Scientist: The binder, an antibody Fv, covers a patch of loops, helices and strands on a DUF3221 domain-containing protein from Paenibacillus, including the end of the chain shown.

The target: MKIFALLLTVLLTFSGCSSMESEGGAQRTEIIGNVTAEQLLAREPGADIFQWEGLVYLNAEEIEWVQEEELEPGDLVGTIQQVYEQNRPFVDGMATVLPEGTEIYESKPHLGPILLAKKGDTYIKYLALIEG

The starting design: VH: DVQLQESGPSLVKPSQTLSLTCSVTGDSITNNVWSWIRKFPGNRLEYMGYVFQRDSALYNPSLKSRISITRDTSKNQYYLDLNSVTTEDTATYYCANIANGYWGQGTLVTVSA VL: DIVLTQSPATLSVTPGNSVSLSCRASQSVLFKLHWYQQKSHESPRLLIKAADQRLSGIPSRFSGSGSGTDFTLSINSVETEDFGMYFCQQSLAFPFTFGGGTKLEIK

In silico complex, binder last:
């Protein structure tokens, strides 16, 4: 009993450090899931991105296969809610470059990983950064 | 723990449709990407396509006229249909959620008369 | 399609030595390059994602580096359990593609 109580105390301190596991994960670079906005911006600080429905969308103007797709705007899926500021969590509806109020559309024909951002009379293709 | 398991026939005749099911436990398929990948004899891997949020799908152009990937979120299952198969479609078929490193065990499908 | 060229095709190594496996993309995939191990009759096992991010449970002797078109998987002090096939995979350009693989075998 007494030896087990000491072990339980050690385990409880580990359990109480759930934020520590998050920091340890970042420190150890073992990340599960699709790339996050924070991860991308750490590598590409000037990246033109927005987050939508838990996915990071990257400006695809320099991505050849995306530019080759003949796409028109489909249904409106939402608008950019705010511009990203450093030292804040990156959340859905945030963008680094697109201004607040920018309309985001599905593509037509529907290519699921591509969304269209309206800029004046034109549309900019954005590609979801999925890991596979 | 998340598990993916392929099920379906191990033998299909040429010109028929290959139909496989991926059953997922431990996570919901309503979000993110759920894919089908196949490995040919000789260790060549081919990404076939995926089903995505809001039931959208994207298919490898090499298979576009023959492939359909669909899902049933109430059963937490997603499906592969590959039409008009030939012996060149003989492969081990995997379902996967690659972003999280989840792969099924794979199922060998032989296309033979 | 983006072609991923892995070299060498076969790499013979004595356990305890270190090796590097190369993957070269025909065009930039940024950091969207992943490394898998696959042993006979097993599913692919994701080792490294996003060029250099080792997954939980993967031994620290595995590491990845590179960006753009030129990527390396390094295995320090190869162990007997490491023998098998290694594939790279890109997830930037659809269709996503795999390299032809490097077979790591005992010398």

How do they meet?

Colleague: The target's tail, Ile130, Glu131 and Gly132, lies between the heavy chain (HC) and light chain (LC). The HC also reaches target Glu53 and His110, and the LC reaches target Ile31, Arg43 and Trp65. Numbering is sequential along each chain, and residues without HC or LC are the target's. All structures and binding changes here are computed, not measured.

Scientist: I only have budget for candidates that improve binding. Does LC Leu30Arg with LC Gln53Leu qualify?

Colleague: It qualifies; predicted binding goes up. In CDR-L1, the leucine only grazes Leu58, whereas arginine forms a salt bridge with Glu44. In CDR-L2, leucine replaces a loosely engaged glutamine and packs against Ile31 and Gln39. Either could help, and both enter the working design.

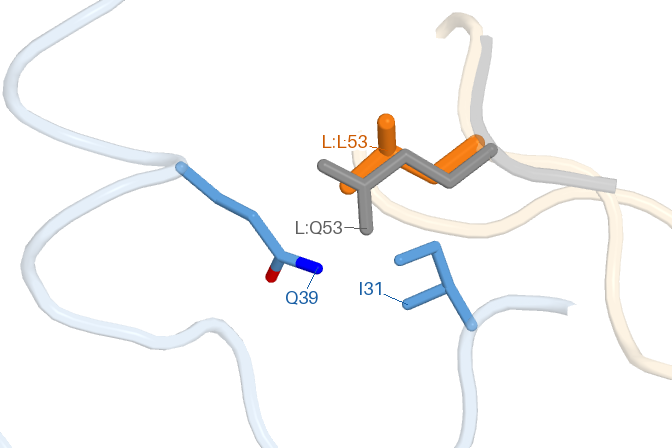
LC Gln53Leu near target Ile31 and Gln39, with the old binder overlaid on the new pose, the old side chain gray, the new orange and target residues blue. Only one of the repeated predictions is pictured each time, with dashes for its possible hydrogen bonds; only those that persist from model to model count as bonds in the text.

Scientist: Do HC Ser35Glu and LC Asp52Trp give the target a stronger partner than the working design?

Colleague: No, a weaker one is predicted. HC Ser35 hydrogen-bonds to the Gly132 backbone, while glutamate puts a negative charge near Glu131. The tryptophan rests against Arg43 but sacrifices aspartate's salt bridge. Both changes plausibly spoil the charge matching.

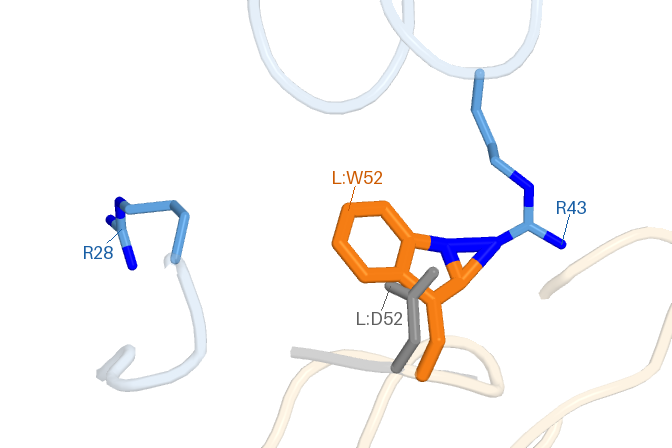
LC Asp52Trp with target Arg28 and Arg43.

Scientist: Does binding survive LC Arg30Tyr and LC Phe96Trp intact?

Colleague: No, it weakens in the model. Tyrosine gives up the Glu44 salt bridge and merely brushes Glu62. In CDR-L3, tryptophan keeps the contacts with Ile130 and Gly132 and adds Glu131. The lost bridge may be responsible, though the larger ring could also fit poorly.

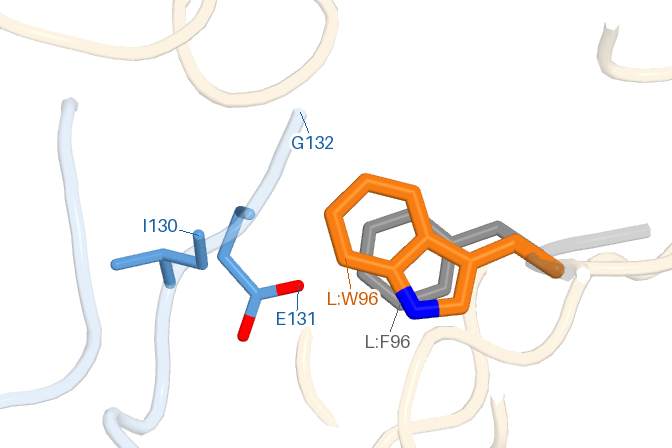
LC Phe96Trp with target Ile130, Glu131 and Gly132.

Scientist: Does LC Leu92Gln with LC Phe96Ile qualify as an improvement?

Colleague: It doesn't; computed binding goes down. LC position 92 makes only marginal contacts with either residue. Isoleucine keeps Gly132 but loses Ile130, and LC Lys32 loses its hydrogen bond to the Ile130 backbone. Phenylalanine may fit the tail better than larger or smaller replacements, but neither appears alone.

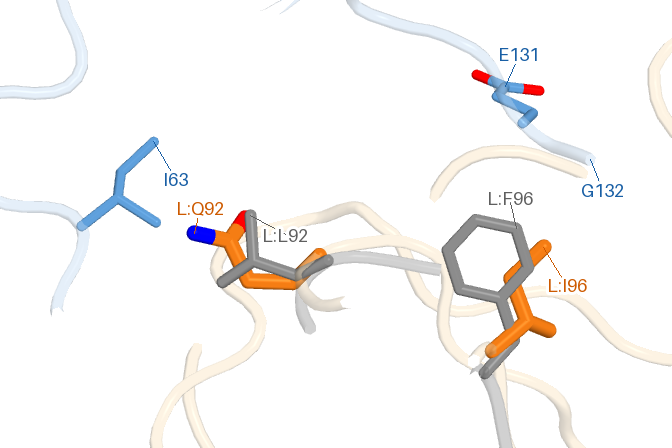
LC Phe96Ile and LC Leu92Gln with target Ile63, Glu131 and Gly132, the old binder overlaid on the new pose.

Scientist: Could you check whether HC Ser35Arg and HC Ile98Val make a stronger partner?

Colleague: They make an equivalent one by prediction, so the working design stands. Arginine gains a salt bridge with Glu131, but serine's bond to Gly132 disappears. The shorter valine in CDR-H3 also loses Gly132, as do HC Val33 and HC Tyr47. Gains on one tail residue seem to offset losses on the next.

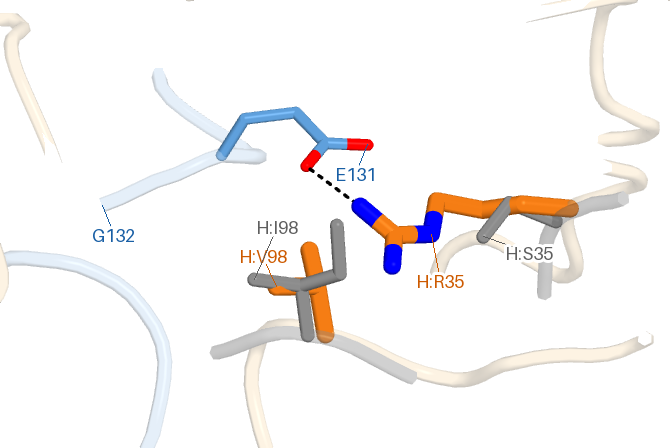
HC Ile98Val and HC Ser35Arg with target Glu131 and Gly132.

Scientist: Does binding survive LC Arg54Ala?

Colleague: Yes, it is predicted intact, with no gain to carry forward. This CDR-L2 arginine sits near the similarly positive Arg28. Alanine removes that pairing but only skims Arg28, Thr29 and Glu30, suggesting that any repulsion here matters little.

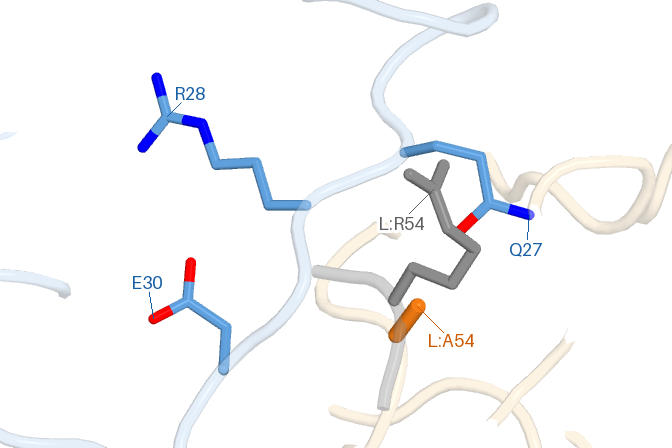
LC Arg54Ala with target Gln27, Arg28 and Glu30.

Scientist: Is HC Val33Thr with LC Ala93Gly worth my budget?

Colleague: It is; expected binding rises, and both join the working design. Threonine in CDR-H1 touches Ile130 and Gly132 as valine does, and LC position 93 still scarcely meets Trp65, so the direct contacts don't explain the gain. Elsewhere, HC Phe52 gains Ile130, and HC Ile98 and LC His34 gain hydrogen bonds to the tail, while HC Tyr47 loses one.

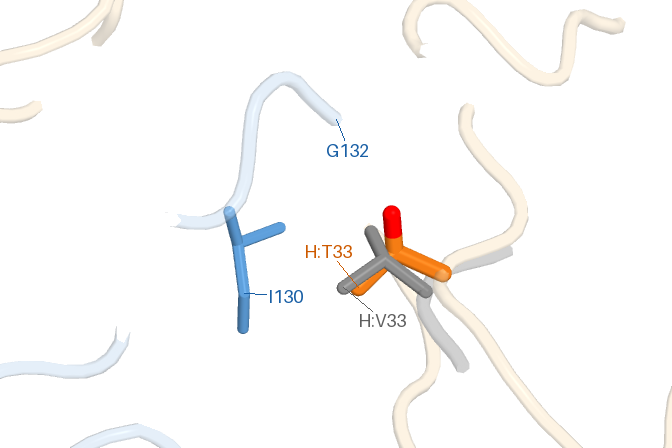
HC Val33Thr with target Ile130 and Gly132.

Scientist: Would HC Tyr50Ile and HC Phe52Tyr give the target a stronger partner?

Colleague: No, a comparable one in the model, so neither stays. Both lie in CDR-H2, where HC position 50 makes little contact either way. The new tyrosine hydrogen-bonds to the Gly112 backbone and meets Pro113, but gives up phenylalanine's packing with Leu55 and Ile130, apparently an even trade.

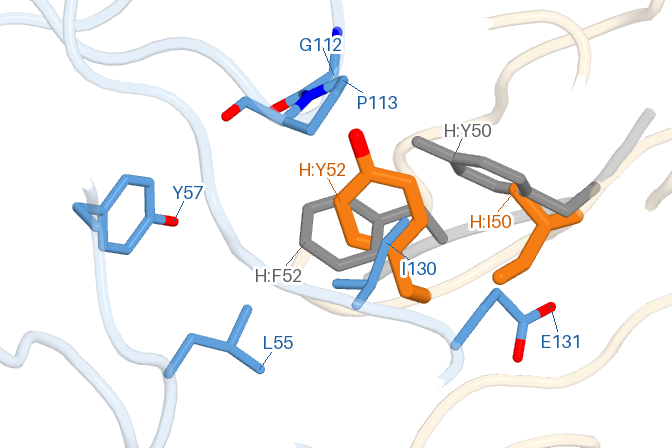
HC Phe52Tyr and HC Tyr50Ile with target Leu55, Gly112, Pro113 and Ile130.

Scientist: Does binding come through HC Gln53Arg and HC Ser56Asp intact?

Colleague: Yes, and it is predicted to improve. Glutamine offers Glu53 a hydrogen bond, whereas arginine lies against it, bonds to its backbone and pairs with its charge. Aspartate turns serine's glancing contact with His110 into packing and a hydrogen bond. Both CDR-H2 changes are kept, though their contributions can't be separated.

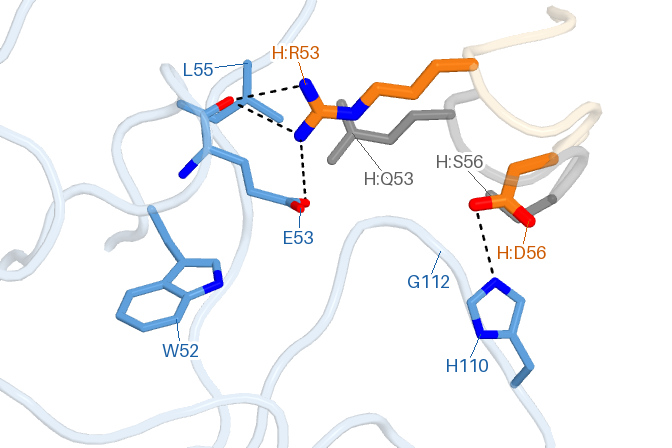
HC Gln53Arg and HC Ser56Asp with target Trp52, Glu53, Leu55, His110 and Gly112.

Scientist: Does HC Asn100Met with LC Ser91Thr qualify for the budget?

Colleague: It doesn't; modelled binding is flat. Methionine lies against Ile32 and Gly33 without asparagine's bond to the Gly33 backbone. Threonine stays against Glu131 without serine's bond to that backbone. Packing may compensate, or those bonds may contribute little.

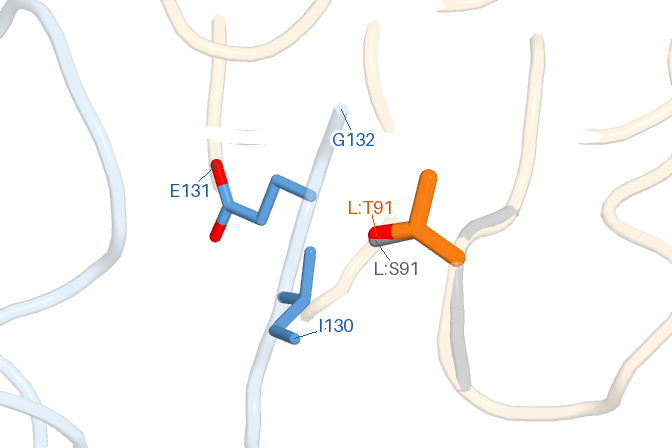
LC Ser91Thr with target Ile130, Glu131 and Gly132.

Scientist: Does LC Lys32Leu alone make a stronger partner?

Colleague: Yes, a stronger one is predicted, and it becomes the working design. This CDR-L1 lysine touches Leu129 and hydrogen-bonds to the Ile130 and Gly132 backbones. Leucine instead settles against Val35, while LC Lys49 gains a salt bridge with Glu131. A nonpolar side chain may avoid the cost of burying lysine's charge, even though hydrogen bonds are lost.

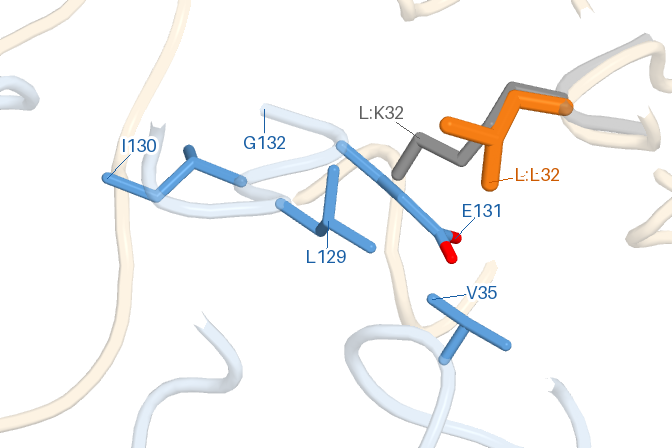
LC Lys32Leu with target Val35 and Leu129 through Gly132.

Scientist: Does binding survive HC Phe52His and LC Ala50His?

Colleague: Yes, computed binding is about the same, so neither is adopted. The HC histidine retains Ile130 but loses Leu55. The LC histidine reaches further than alanine, packing against Val35 and hydrogen-bonding to Glu131. The two effects may cancel.

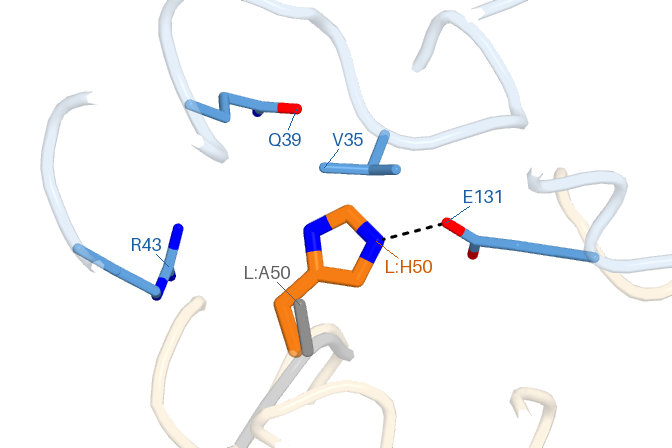
LC Ala50His with target Val35, Gln39, Arg43 and Glu131.

Scientist: Does LC Leu32Thr with LC Ser91Ala earn a place?

Colleague: It doesn't; predicted binding falls. Threonine loses Val35 and finds no lasting contact, while alanine touches Glu131 as serine does. That points toward the lost leucine packing, without proving it.

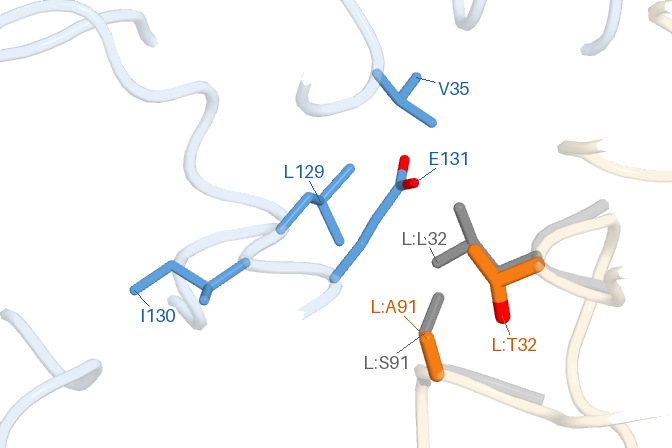
LC Ser91Ala and LC Leu32Thr with target Val35, Leu129, Ile130 and Glu131.

Scientist: Is a candidate with HC Thr33His and LC Lys49His a stronger partner?

Colleague: No, it is modelled as equivalent and isn't kept. The HC histidine preserves contact with Ile130 and Gly132. In the LC framework, histidine exchanges lysine's Glu131 salt bridge and its Ile31 and Gly33 contacts for a Glu131 hydrogen bond and Val35 packing, seemingly a fair substitute.

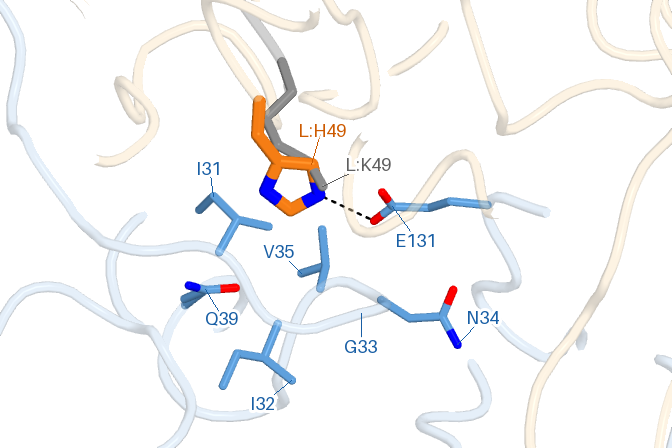
LC Lys49His with target Ile31, Gly33, Val35 and Glu131.

Scientist: Does binding hold up under LC Ala50Gly and LC Arg54Ser?

Colleague: Yes, it is expected to hold level, leaving the working design unchanged. Glycine's backbone bonds to Arg43, and serine meets Arg28 and makes a backbone hydrogen bond with Thr29. The residues they replace hardly engage the target, so added contacts alone don't account for the outcome.

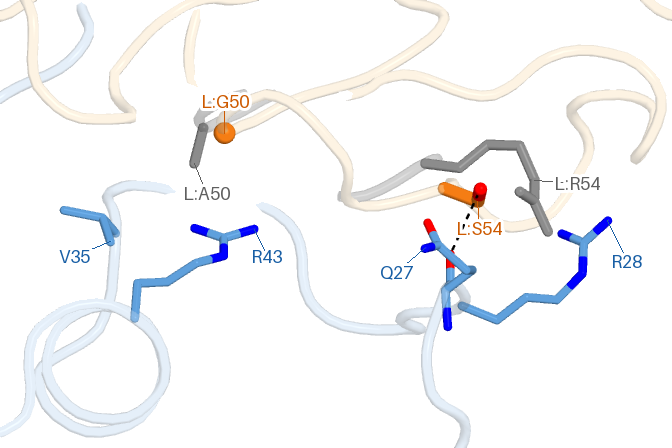
LC Arg54Ser and LC Ala50Gly with target Gln27, Arg28, Val35 and Arg43.

Scientist: Which design comes out best overall?

Colleague: The one carrying HC Val33Thr, HC Gln53Arg, HC Ser56Asp, LC Leu30Arg, LC Lys32Leu, LC Gln53Leu and LC Ala93Gly. It is predicted to bind far better than the start, with a confidently modelled interface.

Its sequences: VH: DVQLQESGPSLVKPSQTLSLTCSVTGDSITNNTWSWIRKFPGNRLEYMGYVFRRDDALYNPSLKSRISITRDTSKNQYYLDLNSVTTEDTATYYCANIANGYWGQGTLVTVSA VL: DIVLTQSPATLSVTPGNSVSLSCRASQSVRFLLHWYQQKSHESPRLLIKAADLRLSGIPSRFSGSGSGTDFTLSINSVETEDFGMYFCQQSLGFPFTFGGGTKLEIK

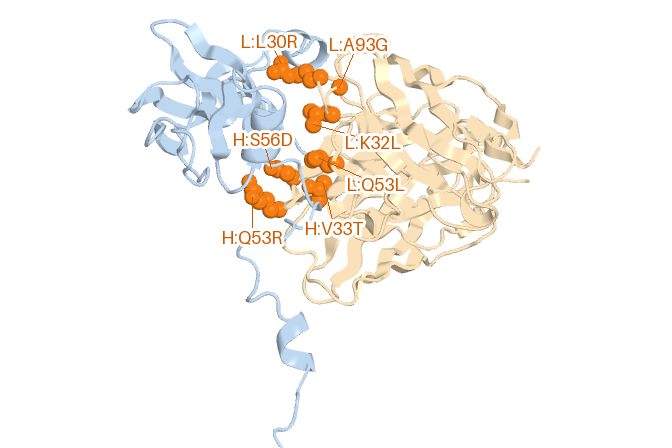
The final complex, with the target pale blue, the binder pale orange and side chains differing from the start as orange spheres.

Scientist: So what does this target want from a binder?

Colleague: The predictions favor a snugly held tail, with HC Thr33 and aromatic HC Phe52 against Ile130, small HC Ser35 and nonpolar HC Ile98 at Gly132, and LC Lys49 and LC Phe96 at Glu131.

Around it, they favor complementary polar partners: LC Arg30 for Glu44, HC Arg53 for Glu53, LC Asp52 for Arg43 and HC Asp56 for His110. Nonpolar spots suit leucine, with LC Leu32 on Val35 and LC Leu53 on Ile31. Only LC Lys32Leu shows its predicted benefit in isolation; the other gains come in pairs.

They disfavor candidates that put an acid beside Glu131, trade the Glu44 or Arg43 salt bridges for aromatic rings, resize LC Phe96 or swap LC Leu32 for a small polar residue, though each warning rests on paired changes. LC positions 50 and 54 tolerate the replacements tried, with no predicted gain.